The target is protein GrpE from the Patescibacteria group.

Target sequence: MSEEELKDQESQEEPLTEEEPVAFSCESCNEAITGWKRALADYENLKKDLMKERVAIRSAAKEDVAEELIAVLDNFDQAAKFQPSELSKEAETWAMGLMHVRNQLESVMTDLGLSPFGESGDVFDPTRHEAAAERSEDDKPDQTILEVAARGWKLSDKIVRPAKVVINNLN

Starting binder sequence: GDDDDEEDSRTYTIFVGFLRAILSMISSGDDGDDIEEAIKILIRALEDALDDAKSSSSAAYRFWLRALLQAAKALLRLVEVQSQ

Predicted starting complex, target first:
Amino acid sequence: MSEEELKDQESQEEPLTEEEPVAFSCESCNEAITGWKRALADYENLKKDLMKERVAIRSAAKEDVAEELIAVLDNFDQAAKFQPSELSKEAETWAMGLMHVRNQLESVMTDLGLSPFGESGDVFDPTRHEAAAERSEDDKPDQTILEVAARGWKLSDKIVRPAKVVINNLN
Amino acid sequence: GDDDDEEDSRTYTIFVGFLRAILSMISSGDDGDDIEEAIKILIRALEDALDDAKSSSSAAYRFWLRALLQAAKALLRLVEVQSQ
């Protein structure tokens, strides 16, 4: 900035990057450059902080949606249990419609990153499974899953809902 | 009676078809604004149908409409999250 309209004519403040001397050594110019550097640093720090906050908010929202979708799937599974056993036209139509929606919904949940877990024969793990009941079946290993009442769900590596299971307790 | 059951079944089939179309739009990566608008239309229609459901409608019919409504609302939230 030769731009200080003041007197500026004087000074050997040399102006440019390469070989040219640039004479901006007015006090006002130095203060502006320092202020600009501070503002730029503050902006970068704020941007970094906002990015961290956005990630956390989005992750929490994704978990909330995952829980809602799991509840929907549970309602569909529960409804299937109470269908009439008769093969009326209405019952067949309702069952087929539900199955199609359920399968498509589960596919959307998989695309979101949700994975079901919990199978008969798995070793009981209290970090992943919730024992809803116990039975004793001598022909199977102690502390294994005999029956899965409700599948567990994880989002990536985070357990959103534990599997509800019936465990074998031989003691 | 019997006439109400057939109308309820037809109405249910229409809502299932609508919800399946929305799920297909999501899977194919269609425009999120179009998907969101379609879901809001489905939600309103389901709420109106539940308000209009009479005591002559079966408990199964009302239960299934509520299940479809819950699904539509969850999908609206999903689309809103994905638009961020």
């Amino acid at each position: 900035m030769s731009e200080e309209e003041l007197k500026d004519q004087e000074s050997q403040e040399e102006p440019l990057t390469e070989e040219e001397p640039v004479a901006f050594s007015c006090e006002s110019c130095n203060e502006a450059i320092t202020g600009w550097k501070r503002a730029l640093a503050d902006y970068e720090n704020l941007k970094k902080d906002l990015m961290k906050e956005r990630v956390a908010i989005r992750s929490a929202a994704k978990e909330d949606v995952a829980e809602e979708l799991i509840a929907v799937l549970d309602n569909f599974d529960q409804a299937a249990k109470f269908q009439p056993s008769e093969l009326s036209k209405e019952a067949e139509t309702w069952a087929m419609g539900l199955m199609h929606v359920r399968n498509q919904l589960e596919s959307v949940m998989t695309d979101l990153g949700l994975s079901p877990f919990g199978e008969s024969g798995d070793v009981f793990d209290p970090t992943r499974h919730e024992a809803a009941a116990e039975r004793s079946e001598d022909d199977k290993p102690d502390q294994t899953i005999l029956e899965v009442a409700a599948r567990g769900w994880k989002l990536s590596d985070k357990i959103v809902r534990p599997a509800k299971v019936v465990i074998n307790n031989l003691n | 009676g019997d006439d109400d059951d057939e109308e309820d079944s037809r109405t249910y089939t229409i809502f299932v078809g609508f919800l399946r179309a929305i799920l297909s739009m999501i899977s194919s990566g269609d425009d999120g604004d179009d998907i969101e608008e379609a879901i809001k239309i489905l939600i309103r229609a389901l709420e109106d149908a539940l308000d209009d459901a009479k005591s002559s409608s079966s408990a199964a019919y009302r239960f299934w409409l509520r299940a479809l409504l819950q699904a539509a609302k969850a999908l609206l939230r999903l689309v809103e999250v994905q638009s961020q």

All structures and binding effects described here are inferred by computation, not observed in experiments.

## Mutant 1

V16S/A71S/L75I is far less likely to bind than the starting design, by the model, so the start remains the template. In the template, binder V16 rests against target G97, while binder A71 and L75 graze a hydrophobic patch formed by target L69, V72, F76 and L105. The mutant has no reliable placement. Serine hydroxyls may be costly on such nonpolar surfaces, but the three mutations cannot be separated.

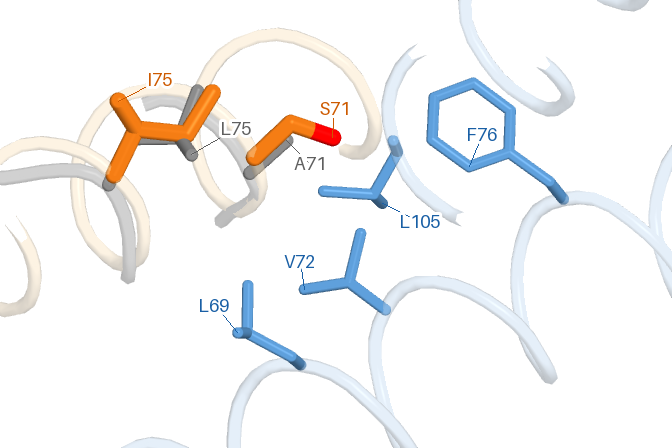
A71S and L75I near target L69, V72, F76 and L105, with old side chains gray, new ones orange and target residues blue. The close-ups each come from a single predicted structure, whose polar contacts are dashed; only those that persist from model to model count as bonds in the text.

## Mutant 2

The calculation strongly disfavors R77K/V81A. Binder K77 forms a salt bridge with target E68, which the arginine only brushed. However, A81 loses most of the valine's contact with target A61, the binder shifts, and its Q84 gives up a backbone hydrogen bond to target R58. The new charge pair apparently cannot offset the looser fit at this end of helix 3.

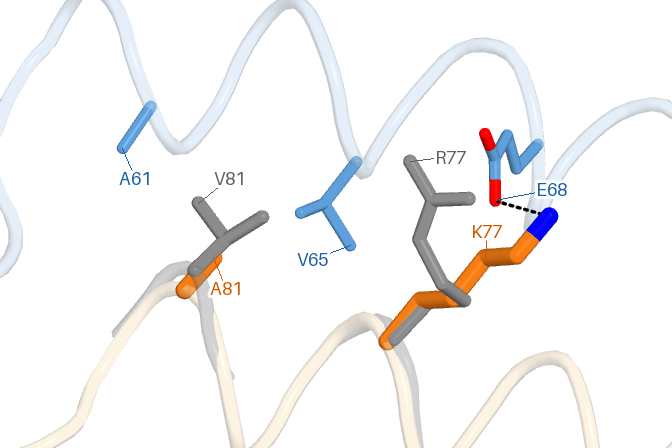
R77K and V81A near target A61, V65 and E68, with the old binder overlaid on the new pose.

## Mutant 3

Q70Y/A74K is far inferior by the score. In the template, binder Q70 lies against target V72 and hydrogen-bonds to target N75, and binder A74 fits against target E68 and L69. No dependable complex emerges for the mutant. Lysine could in principle pair with the glutamate, but there may be too little room where an alanine already reaches the target.

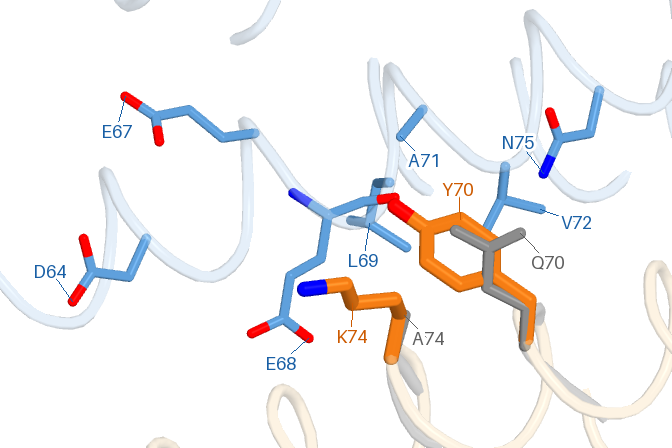
Q70Y and A74K overlaid on the template's pose, near target E68, L69, V72 and N75.

## Mutant 4

With A74Y/L75H, the binder is much less likely to bind, by the model, and its position becomes uncertain. Tyrosine puts a large ring where binder A74 meets target E68 and L69, and histidine replaces a leucine lying near target L69 and L105. Crowding at 74 and polarity at 75 are both plausible causes.

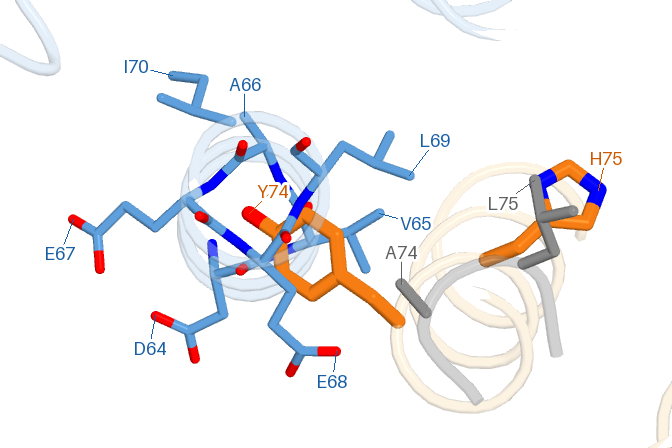
A74Y and L75H overlaid on the template's pose, near target V65, E68 and L69.

## Mutant 5

E6K/W64L/A71I is disfavored by the calculation. Binder K6 removes a like-charge pairing with target E90 but finds no lasting partner, and I71 presses on target V72 and F76, which alanine only skimmed. Binder L64 keeps the tryptophan's contacts with target W94 and L98 but no longer reaches A79.

Binder Q70 also loses its hydrogen bond to target N75, and binder A74 its contact with target E68. The isoleucine may be propping helix 3 away from the target, though the smaller side chain at 64 could equally be responsible.

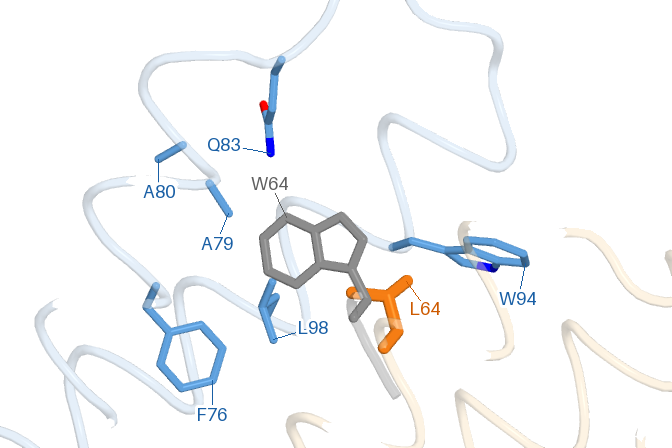
W64L among target F76, A79, W94 and L98.

## Mutant 6

By the score, L19F/A71G is inferior to the template. Binder F19 lies against target V101 as the leucine did, and binder V16 now touches V101 too. Binder G71 keeps only a faint contact with target V72 and none with F76. These small differences do not clearly explain the decline.

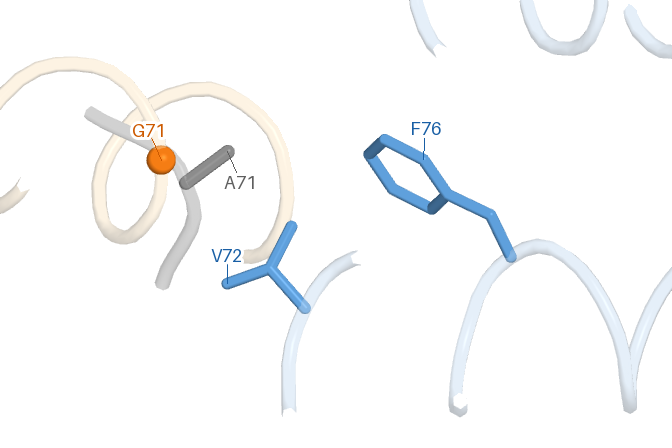
A71G beside target V72 and F76.

## Mutant 7

L23M/A67L is more likely to bind, by the model, and becomes the template. Binder M23 keeps the leucine's contacts with target Q104, L105 and V108 and extends to V101. Binder L67 covers target N75 as well as the F76 that alanine touched. Elsewhere, binder Y12 gains a hydrogen bond to the backbone of target L98, and binder L68 settles against target V101.

A flexible methionine and a larger aliphatic side chain probably fill spare room along the hydrophobic face, though neither can be credited alone.

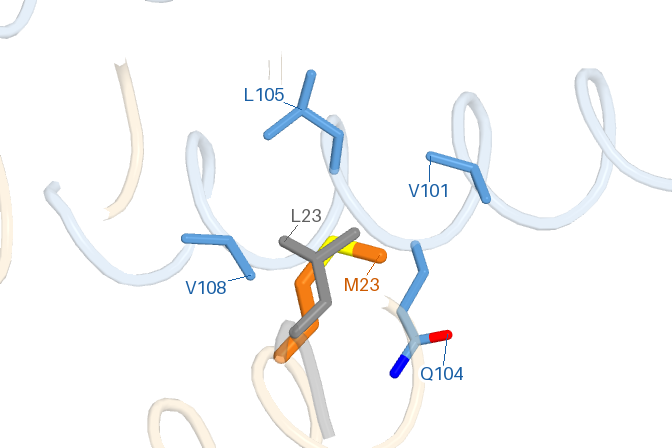
L23M against target V101, Q104, L105 and V108.

## Mutant 8

D8K/A71S is heavily disfavored by the calculation. Binder position 8 only grazes target W94 with either charge. Binder A71, which in this template sits against target F76, becomes a serine in weak contact with target V72, F76 and V101. A hydroxyl among these nonpolar groups is a plausible cost, as in mutant 1, but the charge reversal may also matter.

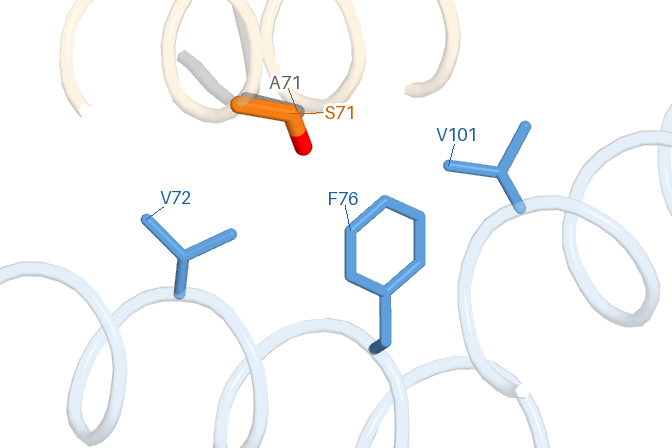
A71S near target V72, F76 and V101.

## Mutant 9

The score rates A71L/L75K far inferior, and the mutant cannot be placed on the target with confidence. Leucine enlarges binder position 71 against target F76, while lysine brings a charge to position 75, near target L105 and V108. Burying a charge beside aliphatic side chains is generally expensive, and crowding at 71 could add to that.

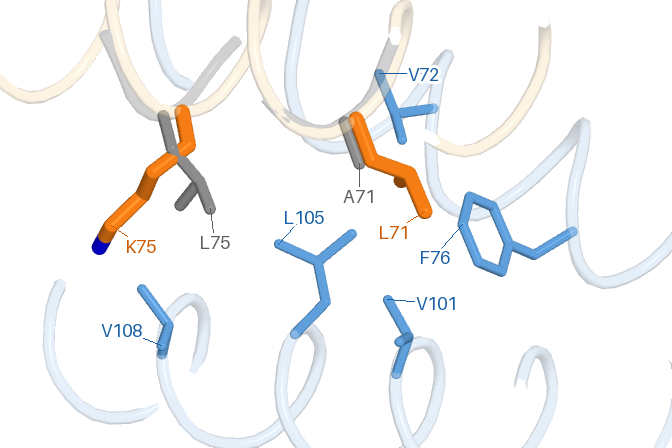
A71L and L75K overlaid on the template's pose, near target V72, F76, L105 and V108.

## Mutant 10

S27R/G32P/A60M is favored by the calculation, and all three mutations join L23M/A67L in the template. Binder S27 hardly reached target V108 and D111, whereas R27 lays its long side chain across target S107 and V108 and forms a salt bridge with D111. Binder M60 turns a glancing contact with target W94 into firm packing.

Position 32, in binder helix 2, has no persistent target contact before or after, so any effect of proline is presumably on the binder's own fold. The new contacts at 27 and 60 are the likelier explanation, though neither is tested alone.

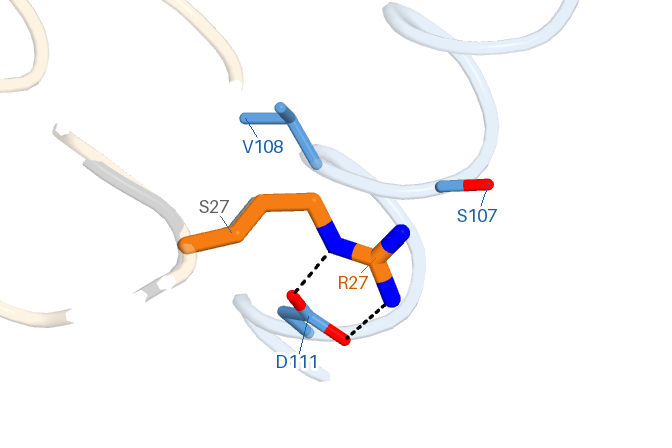
S27R beside target S107, V108 and D111.

## Mutant 11

By the model, Y12E/M23N/L78Y is far less likely to bind. Binder E12 touches target G97 but loses the tyrosine's packing on W94 and its hydrogen bonds to the backbone of W94 and L98. Binder N23 trades hydrophobic contact with target V101, Q104 and L105 for hydrogen bonds to S107 and D111.

Binder Y78 keeps target V65 and L112, adds K62, A66 and L114, and hydrogen-bonds to the L112 backbone. Meanwhile, binder V16 leaves target G97, and binder R20 loses target H100 and its backbone hydrogen bond to Q104. The gains toward one end of the interface seem a poor exchange for helix 1's original fit.

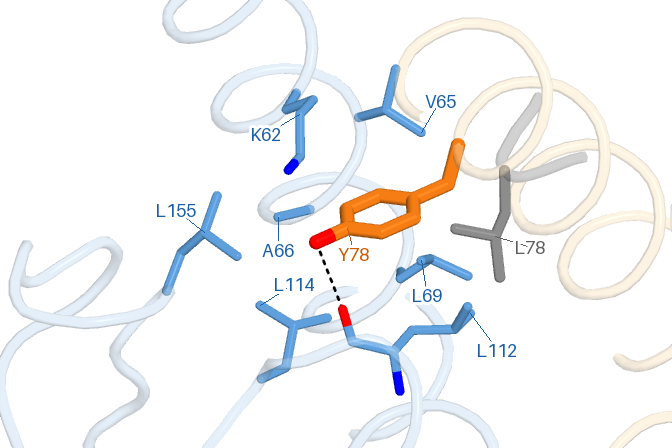
L78Y among target K62, V65, A66, L112 and L114.

## Mutant 12

V16A/S24I proves much inferior by the score. Binder A16 loses the valine's contact with target G97 and only skims V101 and Q104. Binder I24 has no lasting contact, where serine lightly touched target Q104. The binder shifts, and although its Y12, L19 and I26 find new contacts, its R20 loses target H100 and its hydrogen bonds to Q104. Valine may be needed to fill the hollow over the glycine and hold helix 1 in register.

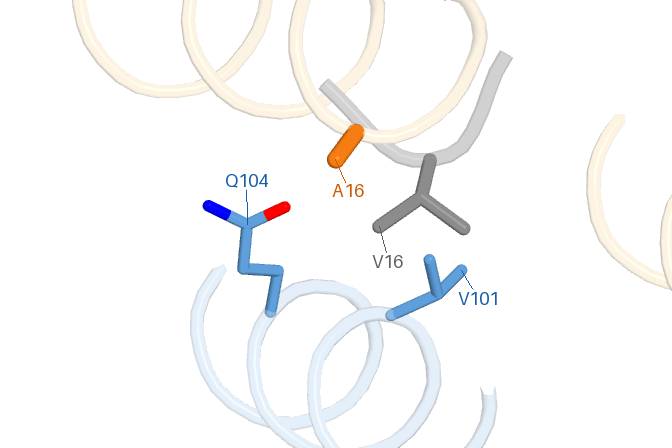
V16A near target V101 and Q104, with the old binder overlaid on the new pose.

## Mutant 13

The calculation disfavors A71F/K73S by a wide margin. Binder F71 reaches target V72, V101 and L105 in addition to F76, while S73 drops the lysine's marginal contact with target E68. Binder M60 comes off target W94, and binder A74 off target E68. As with isoleucine in mutant 5, a larger residue at 71 may gain local contact by displacing the rest of helix 3.

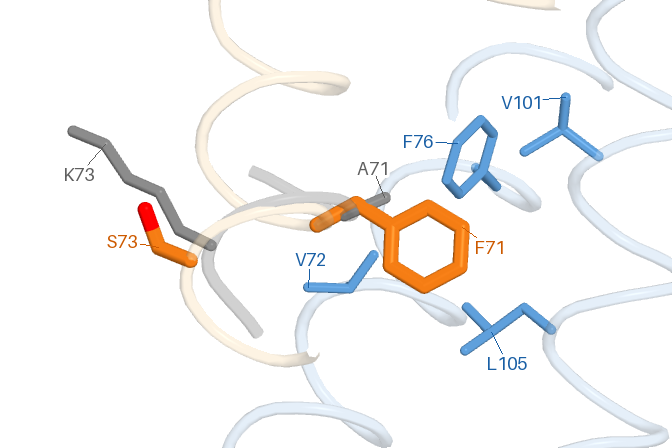
A71F and K73S, with target V72, F76, V101 and L105.

## Mutant 14

R27P/A71F/R77N is much less likely to bind, by the model, and yields no trustworthy pose. It removes the template's salt bridges from binder R27 to target D111 and from binder R77 to target E68, the latter absent from the starting design. Proline may also distort helix 1, and phenylalanine again adds bulk against target F76. Any of these could account for the result.

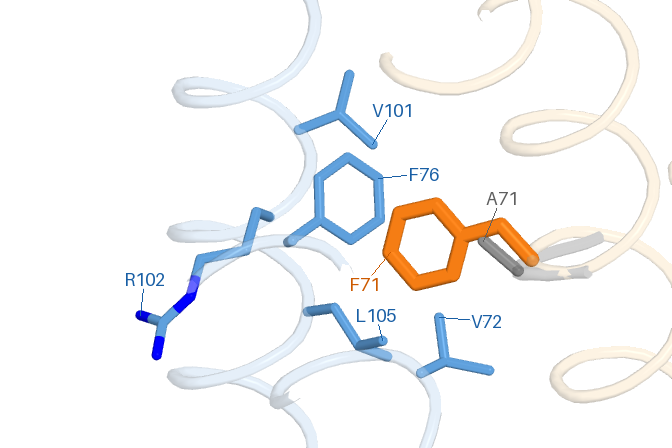
A71F near target V72, F76, V101 and L105.

## Mutant 15

F63L/A71G is about level with the template by the score, and is not carried forward. Binder L63 loses the phenylalanine's contact with target A79, and G71 leaves target F76, just brushing V72. Binder W64 gains target Q83, while binder D5 comes against the like-charged target E90.

Neither the ring at 63 nor the methyl at 71 appears essential. This hints that L19F was the costlier mutation in mutant 6, although the template differed.

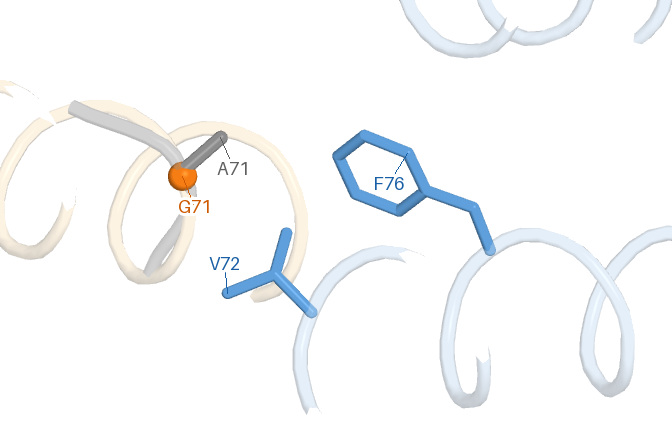
A71G next to target V72 and F76.

## Mutant 16

A74Q/L75F/R77Y is strongly disfavored by the calculation, with no reliable arrangement of the complex. Glutamine enlarges binder position 74 against target E68 and L69, phenylalanine adds bulk near target L69, L105 and V108, and tyrosine removes the salt bridge from binder R77 to target E68. Like mutants 3 and 4, this suggests little room at 74, though that position never changes alone.

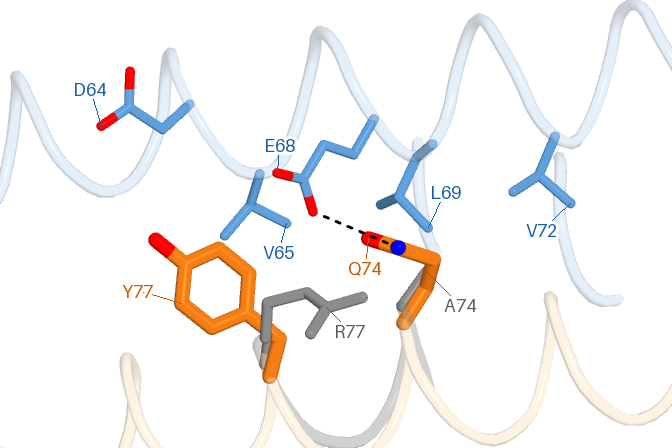
A74Q and R77Y near target V65, E68, L69 and V72.

## Mutant 17

Y12F/A71R/R77T is far inferior by the score, and its placement is uncertain. Binder F12 lacks the hydroxyl with which tyrosine can hydrogen-bond to the target backbone around W94 and L98. Binder R71 puts a large charged group where alanine meets target F76, and T77 cannot form a salt bridge with target E68. The buried arginine seems the harshest change, but that is an inference from chemistry.

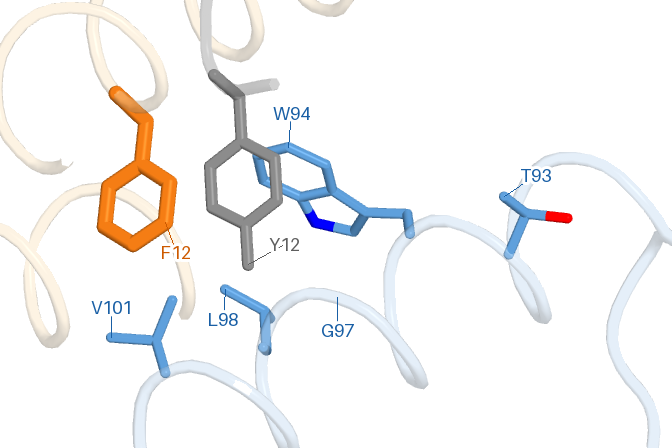
Y12F near target W94, G97, L98 and V101.

## What the predictions favor

The best design carries L23M/S27R/G32P/A60M/A67L. It is more likely to bind than the start, by the model, and its interface is predicted with confidence.

Final binder sequence: GDDDDEEDSRTYTIFVGFLRAIMSMIRSGDDPDDIEEAIKILIRALEDALDDAKSSSSAMYRFWLRLLLQAAKALLRLVEVQSQ

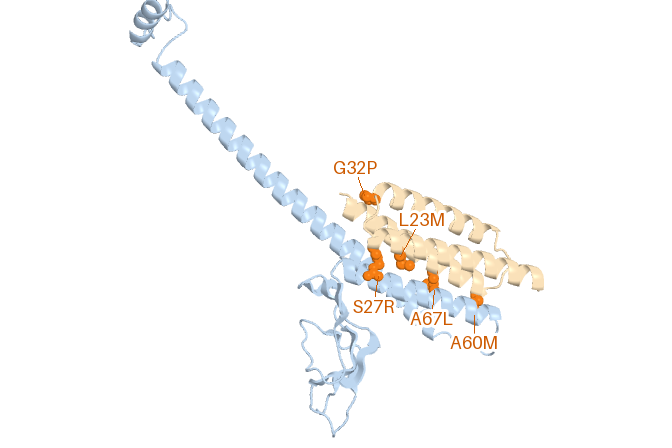
The whole final complex, with the target pale blue, the binder pale orange and side chains that differ from the start as orange spheres.

The predictions favor two binder helices covering the target's hydrophobic helical face. On helix 1, Y12 supplies a ring for target W94 and a hydroxyl for the nearby backbone. Binder V16 covers target G97, and L19 and M23 provide flexible nonpolar packing along target V101, L105 and V108. On helix 3, binder M60, Y61 and W64 surround target W94, L67 meets target F76, and L78 and V81 cover the patch around target A61, V65 and L112.

Polar side chains suit the margins: binder R20 with target H100 and Q104, Q70 with target N75, and arginines at 27 and 77 with target D111 and E68.

The calculations favor keeping binder positions 71 and 74 small and nonpolar, and retaining leucine at 75. They argue against bulk or charge at these sites, polar replacements at 16 and 23, and shrinking V16, W64 or V81. Since every mutant combines mutations, these preferences are inferred from patterns. Added contact is favored when the surrounding interface stays in place, and disfavored when it comes with the loss of established packing and hydrogen bonds.